Scientist: The target is a transcobalamin-like C-terminal domain-containing protein from Cystobacter: MTAWVATQAAARRTPAIAIKHSGSGAMVYVTGIDGVKNQGGGRDKRNWQLWVNGTYADAGVGAKVLQAGDKVLWKFAPPPPSGS

The starting nanobody, numbered sequentially along its chain: QVQLVESGGGLVRTGGSLRLSCAASGSVSRDDFFKWYRQAPGLQREWIATILIEGITIYASSVEGRFTGSRENEETVYLYLNNLEPEDTAVYYCEVDDVETGESYWGQGTQVTVSS

Folding the sequences together gives this model.
């Protein structure tokens, strides 16, 4: 399954978690979770980030295919250090 | 019908660890989703982790790196709580979603208390 399918499964039911996004399929981009919206560009700005197995994902949530045993984390954080 | 029973809660000092268990009885498939929630006194219930098929897990930002969910078998899931802080004090609930029917089932909860 993709990380997007996994995220939607985690968000449904009681209490439901509101996920805001743009795009569809492989082009899905998460813009808000549980009422907390991306803050935009900038070194101090916090945005929703997809992390898989402790590593910042190398593909968008709709394109990231998960493997058995993968651990997914949504972080609301400034850009990772290094390479930024 | 599915019945869920959480266990493993207790009193622990700051920095301590606990393992919570959720045991399901009734018709549970390995494709069904288990979720962990918690509710602190005076606050709304908070989602913290979901355990999906094939051992895939997903976590809320609030528990980043400190909690680990696992599924032992079709009827049993664990939540490992590490580096506990007083703010983690809550009743912890498990919940299962039946993928085929869309019905949700809840446990009665297990109390976790973290002292300073």
């Amino acid at each position: 399954m993709t990380a997007w399918v996994a995220t939607q499964a985690a968000a449904r039911r009681t209490p439901a978690i509101a996920i805001k996004h743009s795009g569809s399929g492989a082009m899905v981009y998460v813009t808000g979770i549980d009422g907390v919206k991306n803050q935009g560009g900038g070194r101090d700005k916090r945005n929703w980030q997809l992390w898989v197995n402790g590593t910042y994902a190398d593909a968008g949530v709709g394109a990231k295919v998960l493997q058995a045993g993968d651990k997914v984390l949504w972080k609301f954080a400034p850009p990772p250090p290094s390479g930024s | 019908q599915v019945q869920l029973v959480e266990s493993g809660g207790g009193l622990v000092r700051t920095g301590g660890s606990l393992r919570l268990s959720c045991a399901a009885s009734g018709s549970v498939s390995r494709d069904d989703f288990f979720k962990w929630y918690r509710q602190a006194p005076g606050l709304q219930r908070e989602w913290i982790a979901t355990i999906l098929i094939e051992g895939i897990t997903i976590y809320a930002s609030s528990v980043e790196g400190r909690f680990t969910g696992s599924r032992e078998n079709e009827e049993t899931v664990y939540l490992y709580l590490n580096n506990l802080e007083p703010e983690d004090t809550a009743v912890y609930y498990c919940e299962v979603d039946d993928v085929e029917t869309g019905e949700s089932y809840w446990g009665q909860g297990t109390q976790v208390t973290v002292s300073s």

Colleague: All structures and effects on binding here are a model's predictions, presumably reasonable guesses but not measurements.

Scientist: What does p.Lys35Asp/p.Thr50Trp do, in the binder's CDR1 and CDR2?

Colleague: It is computed to be unfavorable. Lys35 originally hydrogen-bonds to the target backbone at Ala9, Ala10 and Arg12, while Thr50 rests against target Ala10. The new design has no reliable pose. Aspartate cannot donate those bonds and tryptophan may be too bulky, but their effects can't be separated.

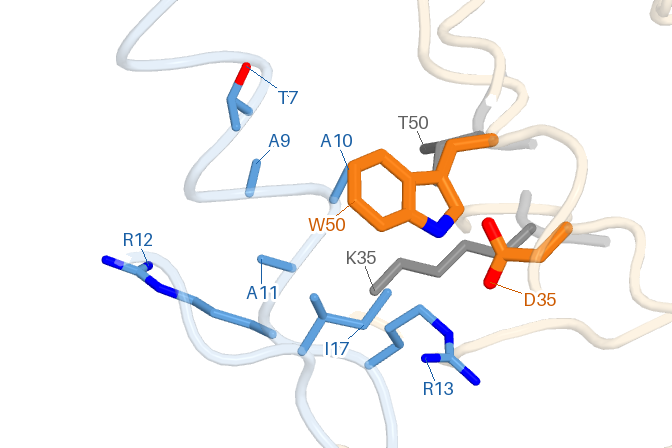
The p.Lys35Asp/p.Thr50Trp swaps near target Ala9, Ala10 and Arg12, with old side chains gray, new ones orange and target residues blue. These views use one predicted model apiece and draw its polar contacts as dashes; the description keeps to bonds found in a majority of the models.

Scientist: And p.Lys35Arg?

Colleague: That is predicted to be tolerated, with no real change, so the baseline stays. Arginine keeps the bond to target Ala9 and leans on Arg13, but loses the other backbone bonds and brings positive charge near the target's Arg12 and Arg13.

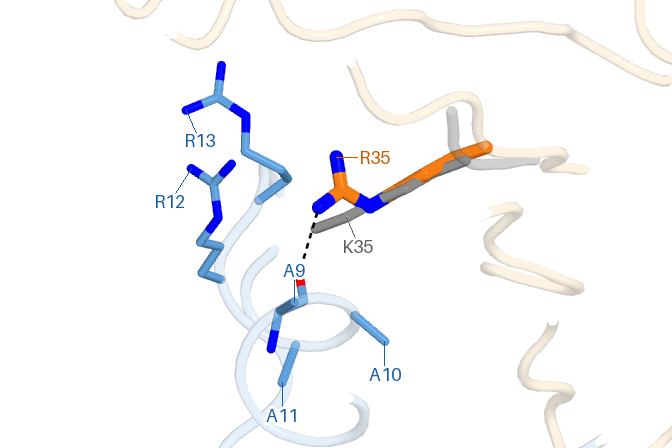
The p.Lys35Arg swap with target Ala9, Ala10, Arg12 and Arg13.

Scientist: What about p.Asp97Tyr, in CDR3?

Colleague: The swap is computed to be about neutral and isn't kept. Asp97 lies against target Arg13, whereas tyrosine only grazes Arg12. A few contacts elsewhere slip too, yet the acid seems dispensable.

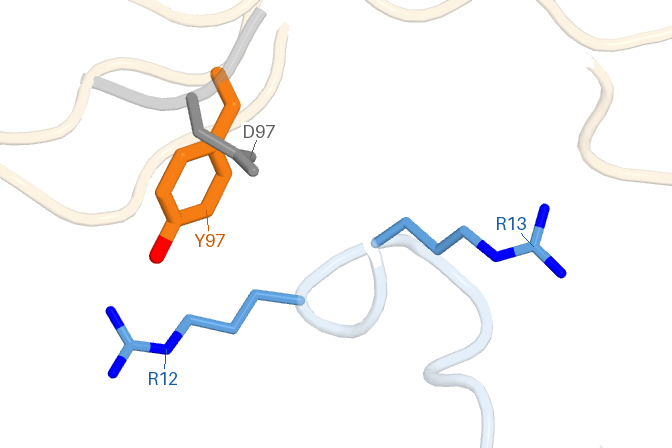
The p.Asp97Tyr swap beside target Arg12 and Arg13.

Scientist: How does p.Thr57Ile fare, in CDR2?

Colleague: It is predicted to be damaging. Thr57 pairs backbone to backbone with target Asp70 and Val72, as neighboring strands do. Isoleucine has the same backbone atoms, yet the complex becomes uncertain, so threonine's side chain may help support that arrangement.

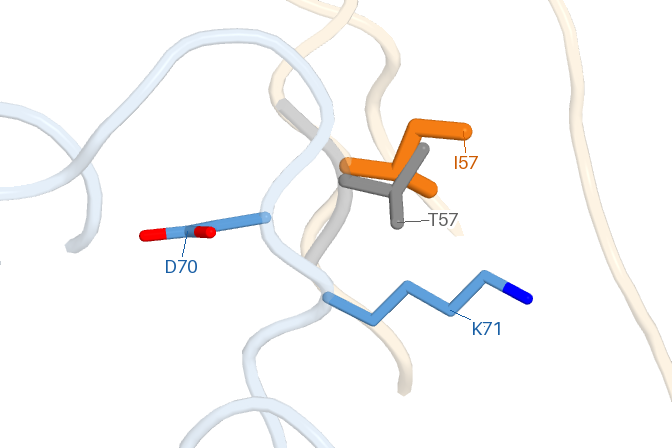
The p.Thr57Ile swap next to target Asp70 and Lys71.

Scientist: What happens with p.Glu54Lys/p.Asp98Leu, in CDR2 and CDR3?

Colleague: The pair is predicted to be tolerated, without a gain, and the baseline stands. Like glutamate, Lys54 touches target Ala68 and bonds through its backbone to Gly69, suggesting that negative charge is unnecessary there. Neither residue at binder position 98 steadily contacts the target.

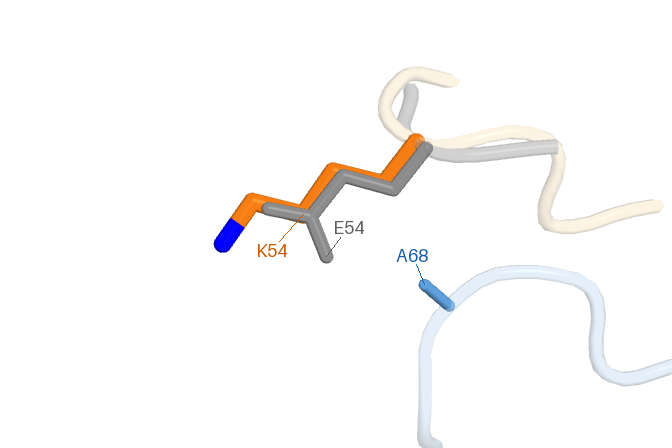
The p.Glu54Lys swap beside target Ala68.

Scientist: And p.Lys35Tyr/p.Ile56Ser?

Colleague: This design is computed to be unfavorable, and the model cannot place it reliably. It replaces both the lysine that bonds to the target backbone and the CDR2 isoleucine that covers target Leu66 and Gln67. A rigid ring at one site or lost hydrophobic surface at the other could be responsible.

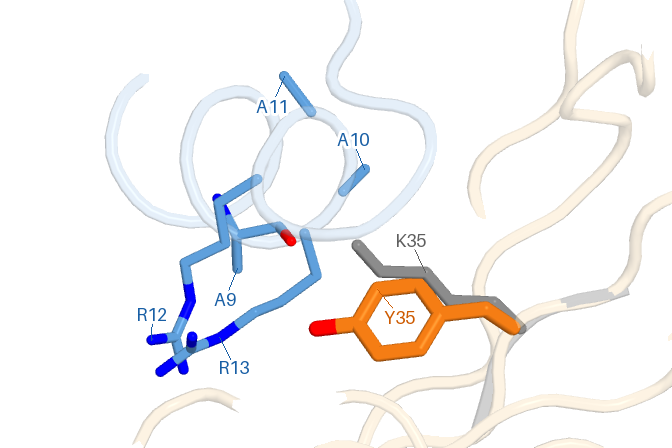
The p.Lys35Tyr swap, laid onto the earlier design's pose, near target Ala9, Ala10 and Arg12.

Scientist: What of p.Ile53Gln/p.Gly55Leu, both in CDR2?

Colleague: Together they are predicted to be damaging. In the baseline, Ile53 meets target Met1, and Gly55 skims target Gly69 and Asp70. No dependable pose emerges afterward. Glutamine is a more polar partner for methionine, and leucine may hinder a turn that glycine makes easily.

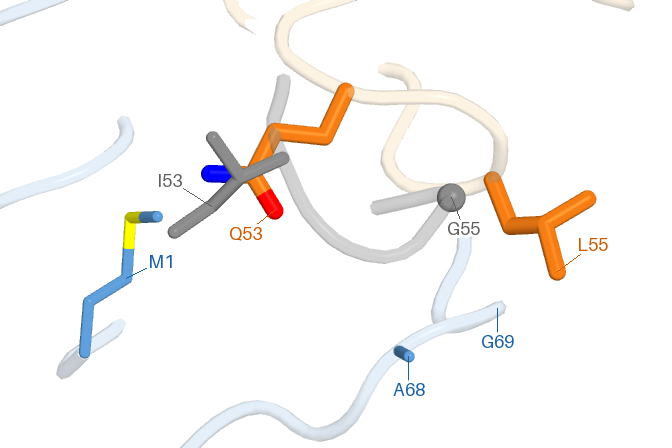
The p.Ile53Gln/p.Gly55Leu swaps with target Met1, Ala68 and Gly69.

Scientist: How about p.Ile58Val, also in CDR2?

Colleague: That swap is computed to be favorable and becomes the baseline. Isoleucine contacts the target's Thr7, Ala10 and Val72; valine keeps the latter two and trades Thr7 for Ala6. Binder Ile56 also reaches target Met1 while releasing Gln67, among other shifts. One carbon fewer may fit better between the target's helix and strand.

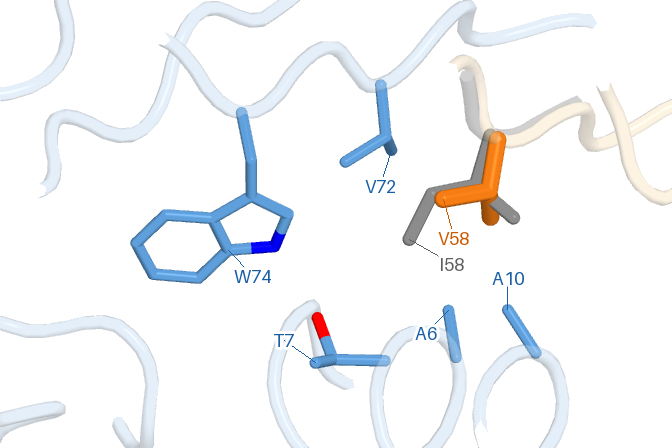
The p.Ile58Val swap among target Ala6, Thr7, Ala10 and Val72.

Scientist: With Val58 in place, what does p.Gly55Arg/p.Ile56Val do?

Colleague: It is predicted to be severely damaging. Gly55 lies close to target Gly69 and Asp70, and Ile56 covers target Met1 and Leu66, but the variant finds no convincing placement. Arginine could crowd the turn, while valine offers less hydrophobic surface.

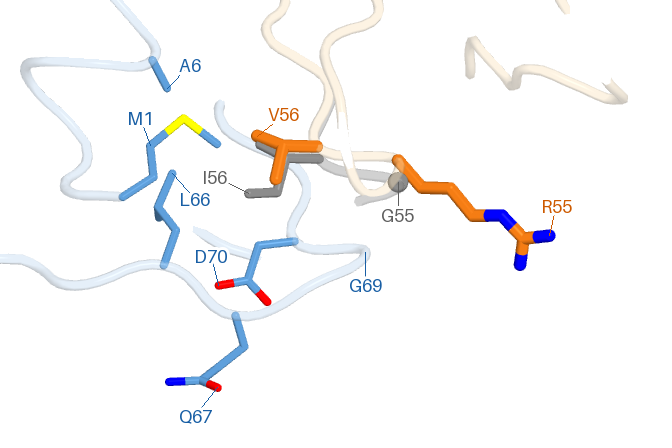
The p.Gly55Arg/p.Ile56Val swaps near target Met1, Leu66, Gly69 and Asp70.

Scientist: And p.Ile53Val/p.Tyr59Trp, within CDR2?

Colleague: This pair is predicted to be advantageous, and both swaps join the baseline. Val53 only brushes target Met1, where isoleucine made firmer contact. Trp59 preserves tyrosine's contact with target Lys71 and its backbone bond to Val72, and the backbone of binder Phe67 gains a hydrogen bond to Lys71. A broader ring may suit lysine's long hydrocarbon stem, though neither swap can be credited alone.

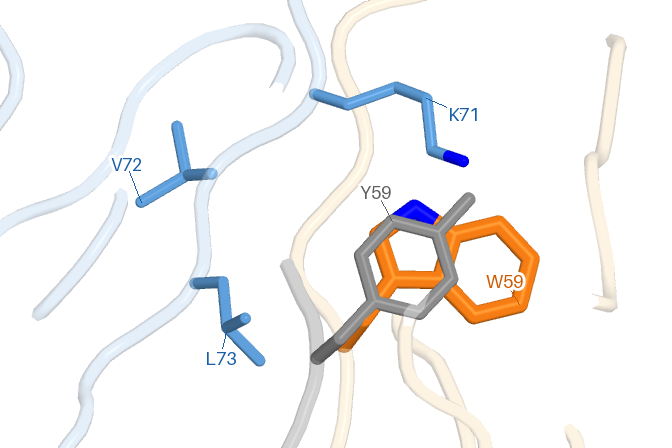
The p.Tyr59Trp swap alongside target Lys71, Val72 and Leu73.

Scientist: What comes of p.Phe33Pro/p.Glu54Gly, in CDR1 and CDR2?

Colleague: The result is computed to be strongly unfavorable. Phe33 rests on target Ala9, while proline gives that up and merely grazes Arg12. Gly54 retains the backbone bond to target Gly69 but has no side chain to meet Ala68. Both losses plausibly matter.

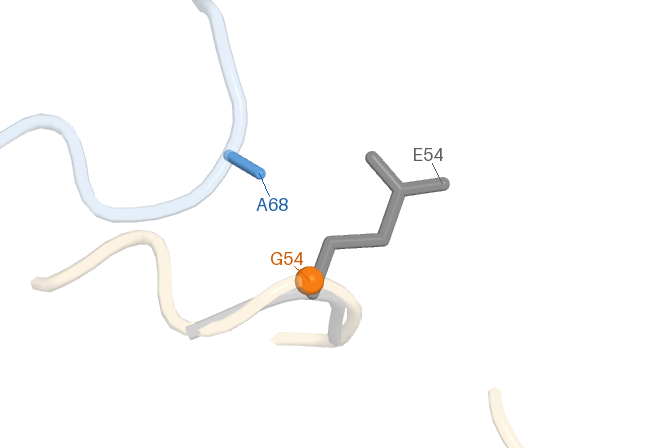
The p.Glu54Gly swap next to target Ala68.

Scientist: What about p.Glu54Tyr/p.Thr57Val?

Colleague: A heavily damaging effect is predicted. Glu54 and Thr57 make backbone bonds along the target's Gly69 to Val72 stretch, and with these replacements the pose is uncertain. Valine has threonine's shape without its hydroxyl, which may matter, but the bulky tyrosine could also be the cause.

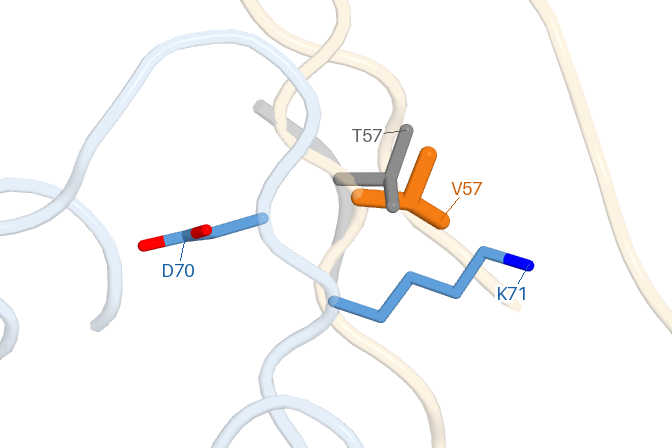
The p.Thr57Val swap beside target Asp70 and Lys71.

Scientist: And p.Val58Leu?

Colleague: It is computed to be highly unfavorable. Valine nestles among target Ala6, Ala10 and Val72, whereas leucine yields no trustworthy complex. Isoleucine, the same size as leucine, did fit, so shape seems important. Valine and isoleucine both branch right beside the backbone, which suits a strand.

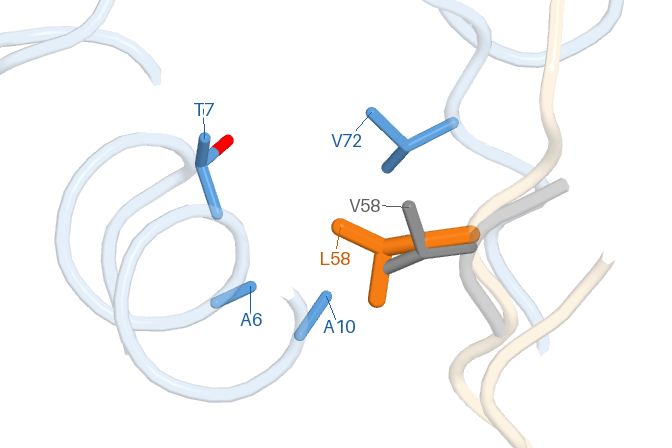
The p.Val58Leu swap among target Ala6, Thr7, Ala10 and Val72.

Scientist: How does p.Glu54Asn do?

Colleague: This swap is predicted to be very damaging. Asparagine keeps glutamate's contact with target Ala68 and its backbone bond to Gly69, although binder Ile56 loses target Met1. Those contacts don't explain so large a drop.

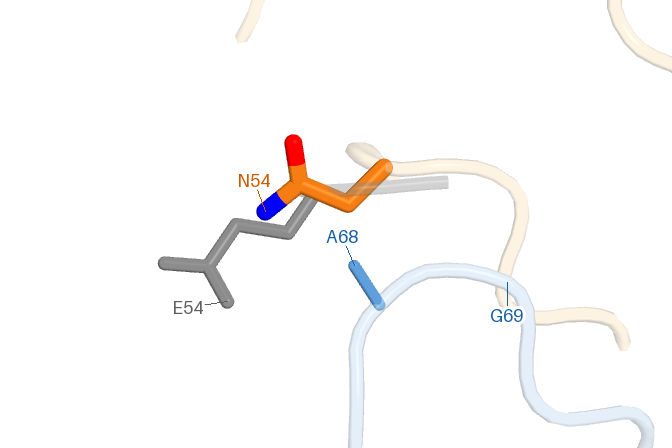
The p.Glu54Asn swap with target Ala68 and Gly69.

Scientist: What does p.Gly55Leu/p.Thr57Ser give?

Colleague: A design computed to be strongly unfavorable. Gly55's light contact with target Gly69 and Asp70, and Thr57's pairing with Asp70 and Val72, give way to an unresolved pose. Serine keeps a hydroxyl but lacks threonine's branching, and leucine may again obstruct the turn.

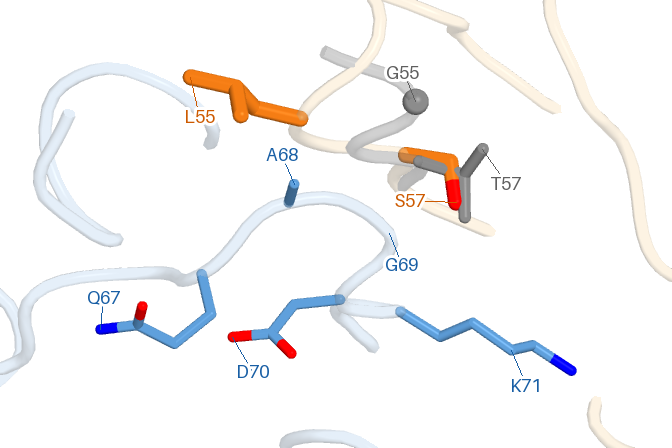
The p.Gly55Leu/p.Thr57Ser swaps, laid onto the earlier design's pose, near target Gly69, Asp70 and Lys71.

Scientist: And p.Thr50Phe/p.Trp59Tyr?

Colleague: These are predicted to be severely damaging together. Thr50 sits against target Ala10, and Trp59 against Lys71, but the variant cannot be placed with confidence. Tyr59 was compatible with earlier poses, so suspicion falls on phenylalanine crowding the target helix.

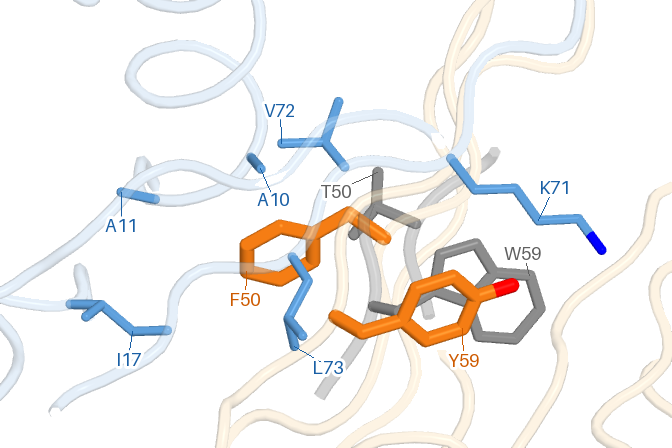
The p.Thr50Phe/p.Trp59Tyr swaps near target Ala10, Ile17, Lys71 and Val72.

Scientist: What about p.Asp98Leu/p.Glu100Arg, both in CDR3?

Colleague: They are computed to be favorable, and both enter the baseline. Neither position steadily touches the target before or after, so contacts offer no explanation. Removing two acids and adding a base might alter the loop's shape or the overall electrostatics.

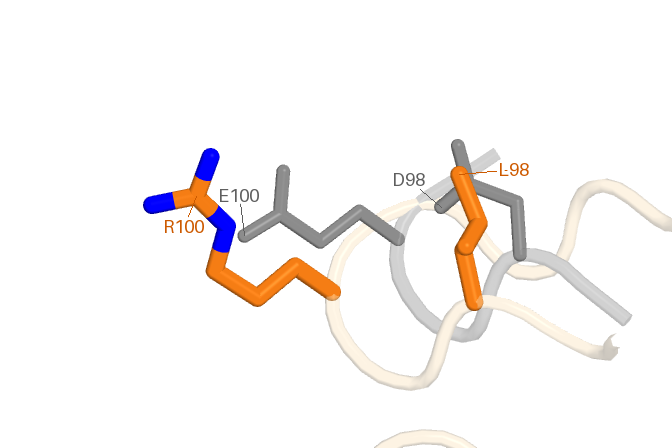
The p.Asp98Leu/p.Glu100Arg swaps, with no target residue close enough to be drawn.

Scientist: From that baseline, how does p.Glu54Gly/p.Ile56Val fare?

Colleague: The combination is predicted to be damaging. Gly54 keeps the backbone bond to target Gly69 but loses Ala68. Ile56 spans target Met1, Leu66 and Gln67, and valine no longer reaches Gln67. Thinner packing probably accounts for the decline. Since Val56 still allows a pose here, Arg55 looks the likelier cause of the earlier uncertain one.

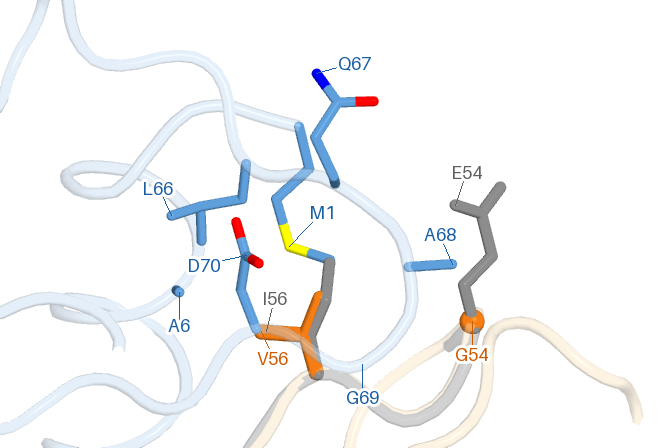
The p.Glu54Gly/p.Ile56Val swaps with target Met1, Leu66, Gln67 and Ala68.

Scientist: And p.Gly55Ser/p.Ile56Phe?

Colleague: That design is computed to be highly unfavorable, with no credible pose. It adds a side chain where Gly55 skims target Gly69 and Asp70, and a ring where Ile56 fits against target Met1, Leu66 and Gln67. Either might overfill the space.

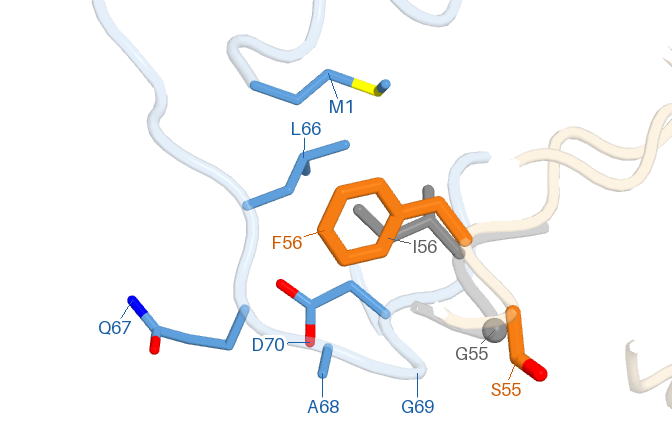
The p.Gly55Ser/p.Ile56Phe swaps near target Met1, Leu66, Gln67, Gly69 and Asp70.

Scientist: Which design is best overall?

Colleague: The one carrying p.Ile53Val/p.Ile58Val/p.Tyr59Trp/p.Asp98Leu/p.Glu100Arg. It is computed to be far more favorable than the start, with a confidently modelled interface. Its sequence is: QVQLVESGGGLVRTGGSLRLSCAASGSVSRDDFFKWYRQAPGLQREWIATILVEGITVWASSVEGRFTGSRENEETVYLYLNNLEPEDTAVYYCEVDLVRTGESYWGQGTQVTVSS

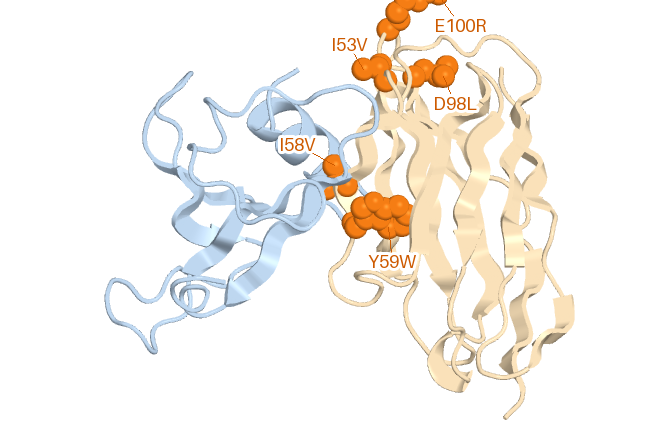
The whole final complex, with the target pale blue, the binder pale orange and side chains that differ from the start as orange spheres.

Scientist: So what does this target want from a binder?

Colleague: The predictions favor a CDR2 whose backbone pairs with target Gly69, Asp70 and Val72, through binder positions 54, 57 and 59. They favor threonine at 57, an aromatic at 59 against target Lys71, and a long, flexible side chain at 54, where glutamate serves and lysine appears acceptable. Compact hydrophobic residues supply the packing: Val58 between target Ala6, Ala10 and Val72, and Ile56 over target Met1, Leu66 and Gln67.

Along the target's helix and the following loop, the best design keeps Phe33 and Leu52 against target Ala9, a small Thr50 against Ala10, and Lys35 donating a hydrogen bond to the backbone of Arg12. In the framework, Tyr37 and Trp106 meet target Thr14, Trp47 meets Arg13, and Glu64 forms a salt bridge with Lys75, though no swap probes these. CDR3 seems freer to vary, with Leu98 and Arg100 favored as a pair.

The predictions argue against leucine at binder position 58, isoleucine at 57 and asparagine at 54. They also discourage large rings at 50, replacing Gly55 or Ile56, and glycine at 54, although that evidence comes only from paired swaps.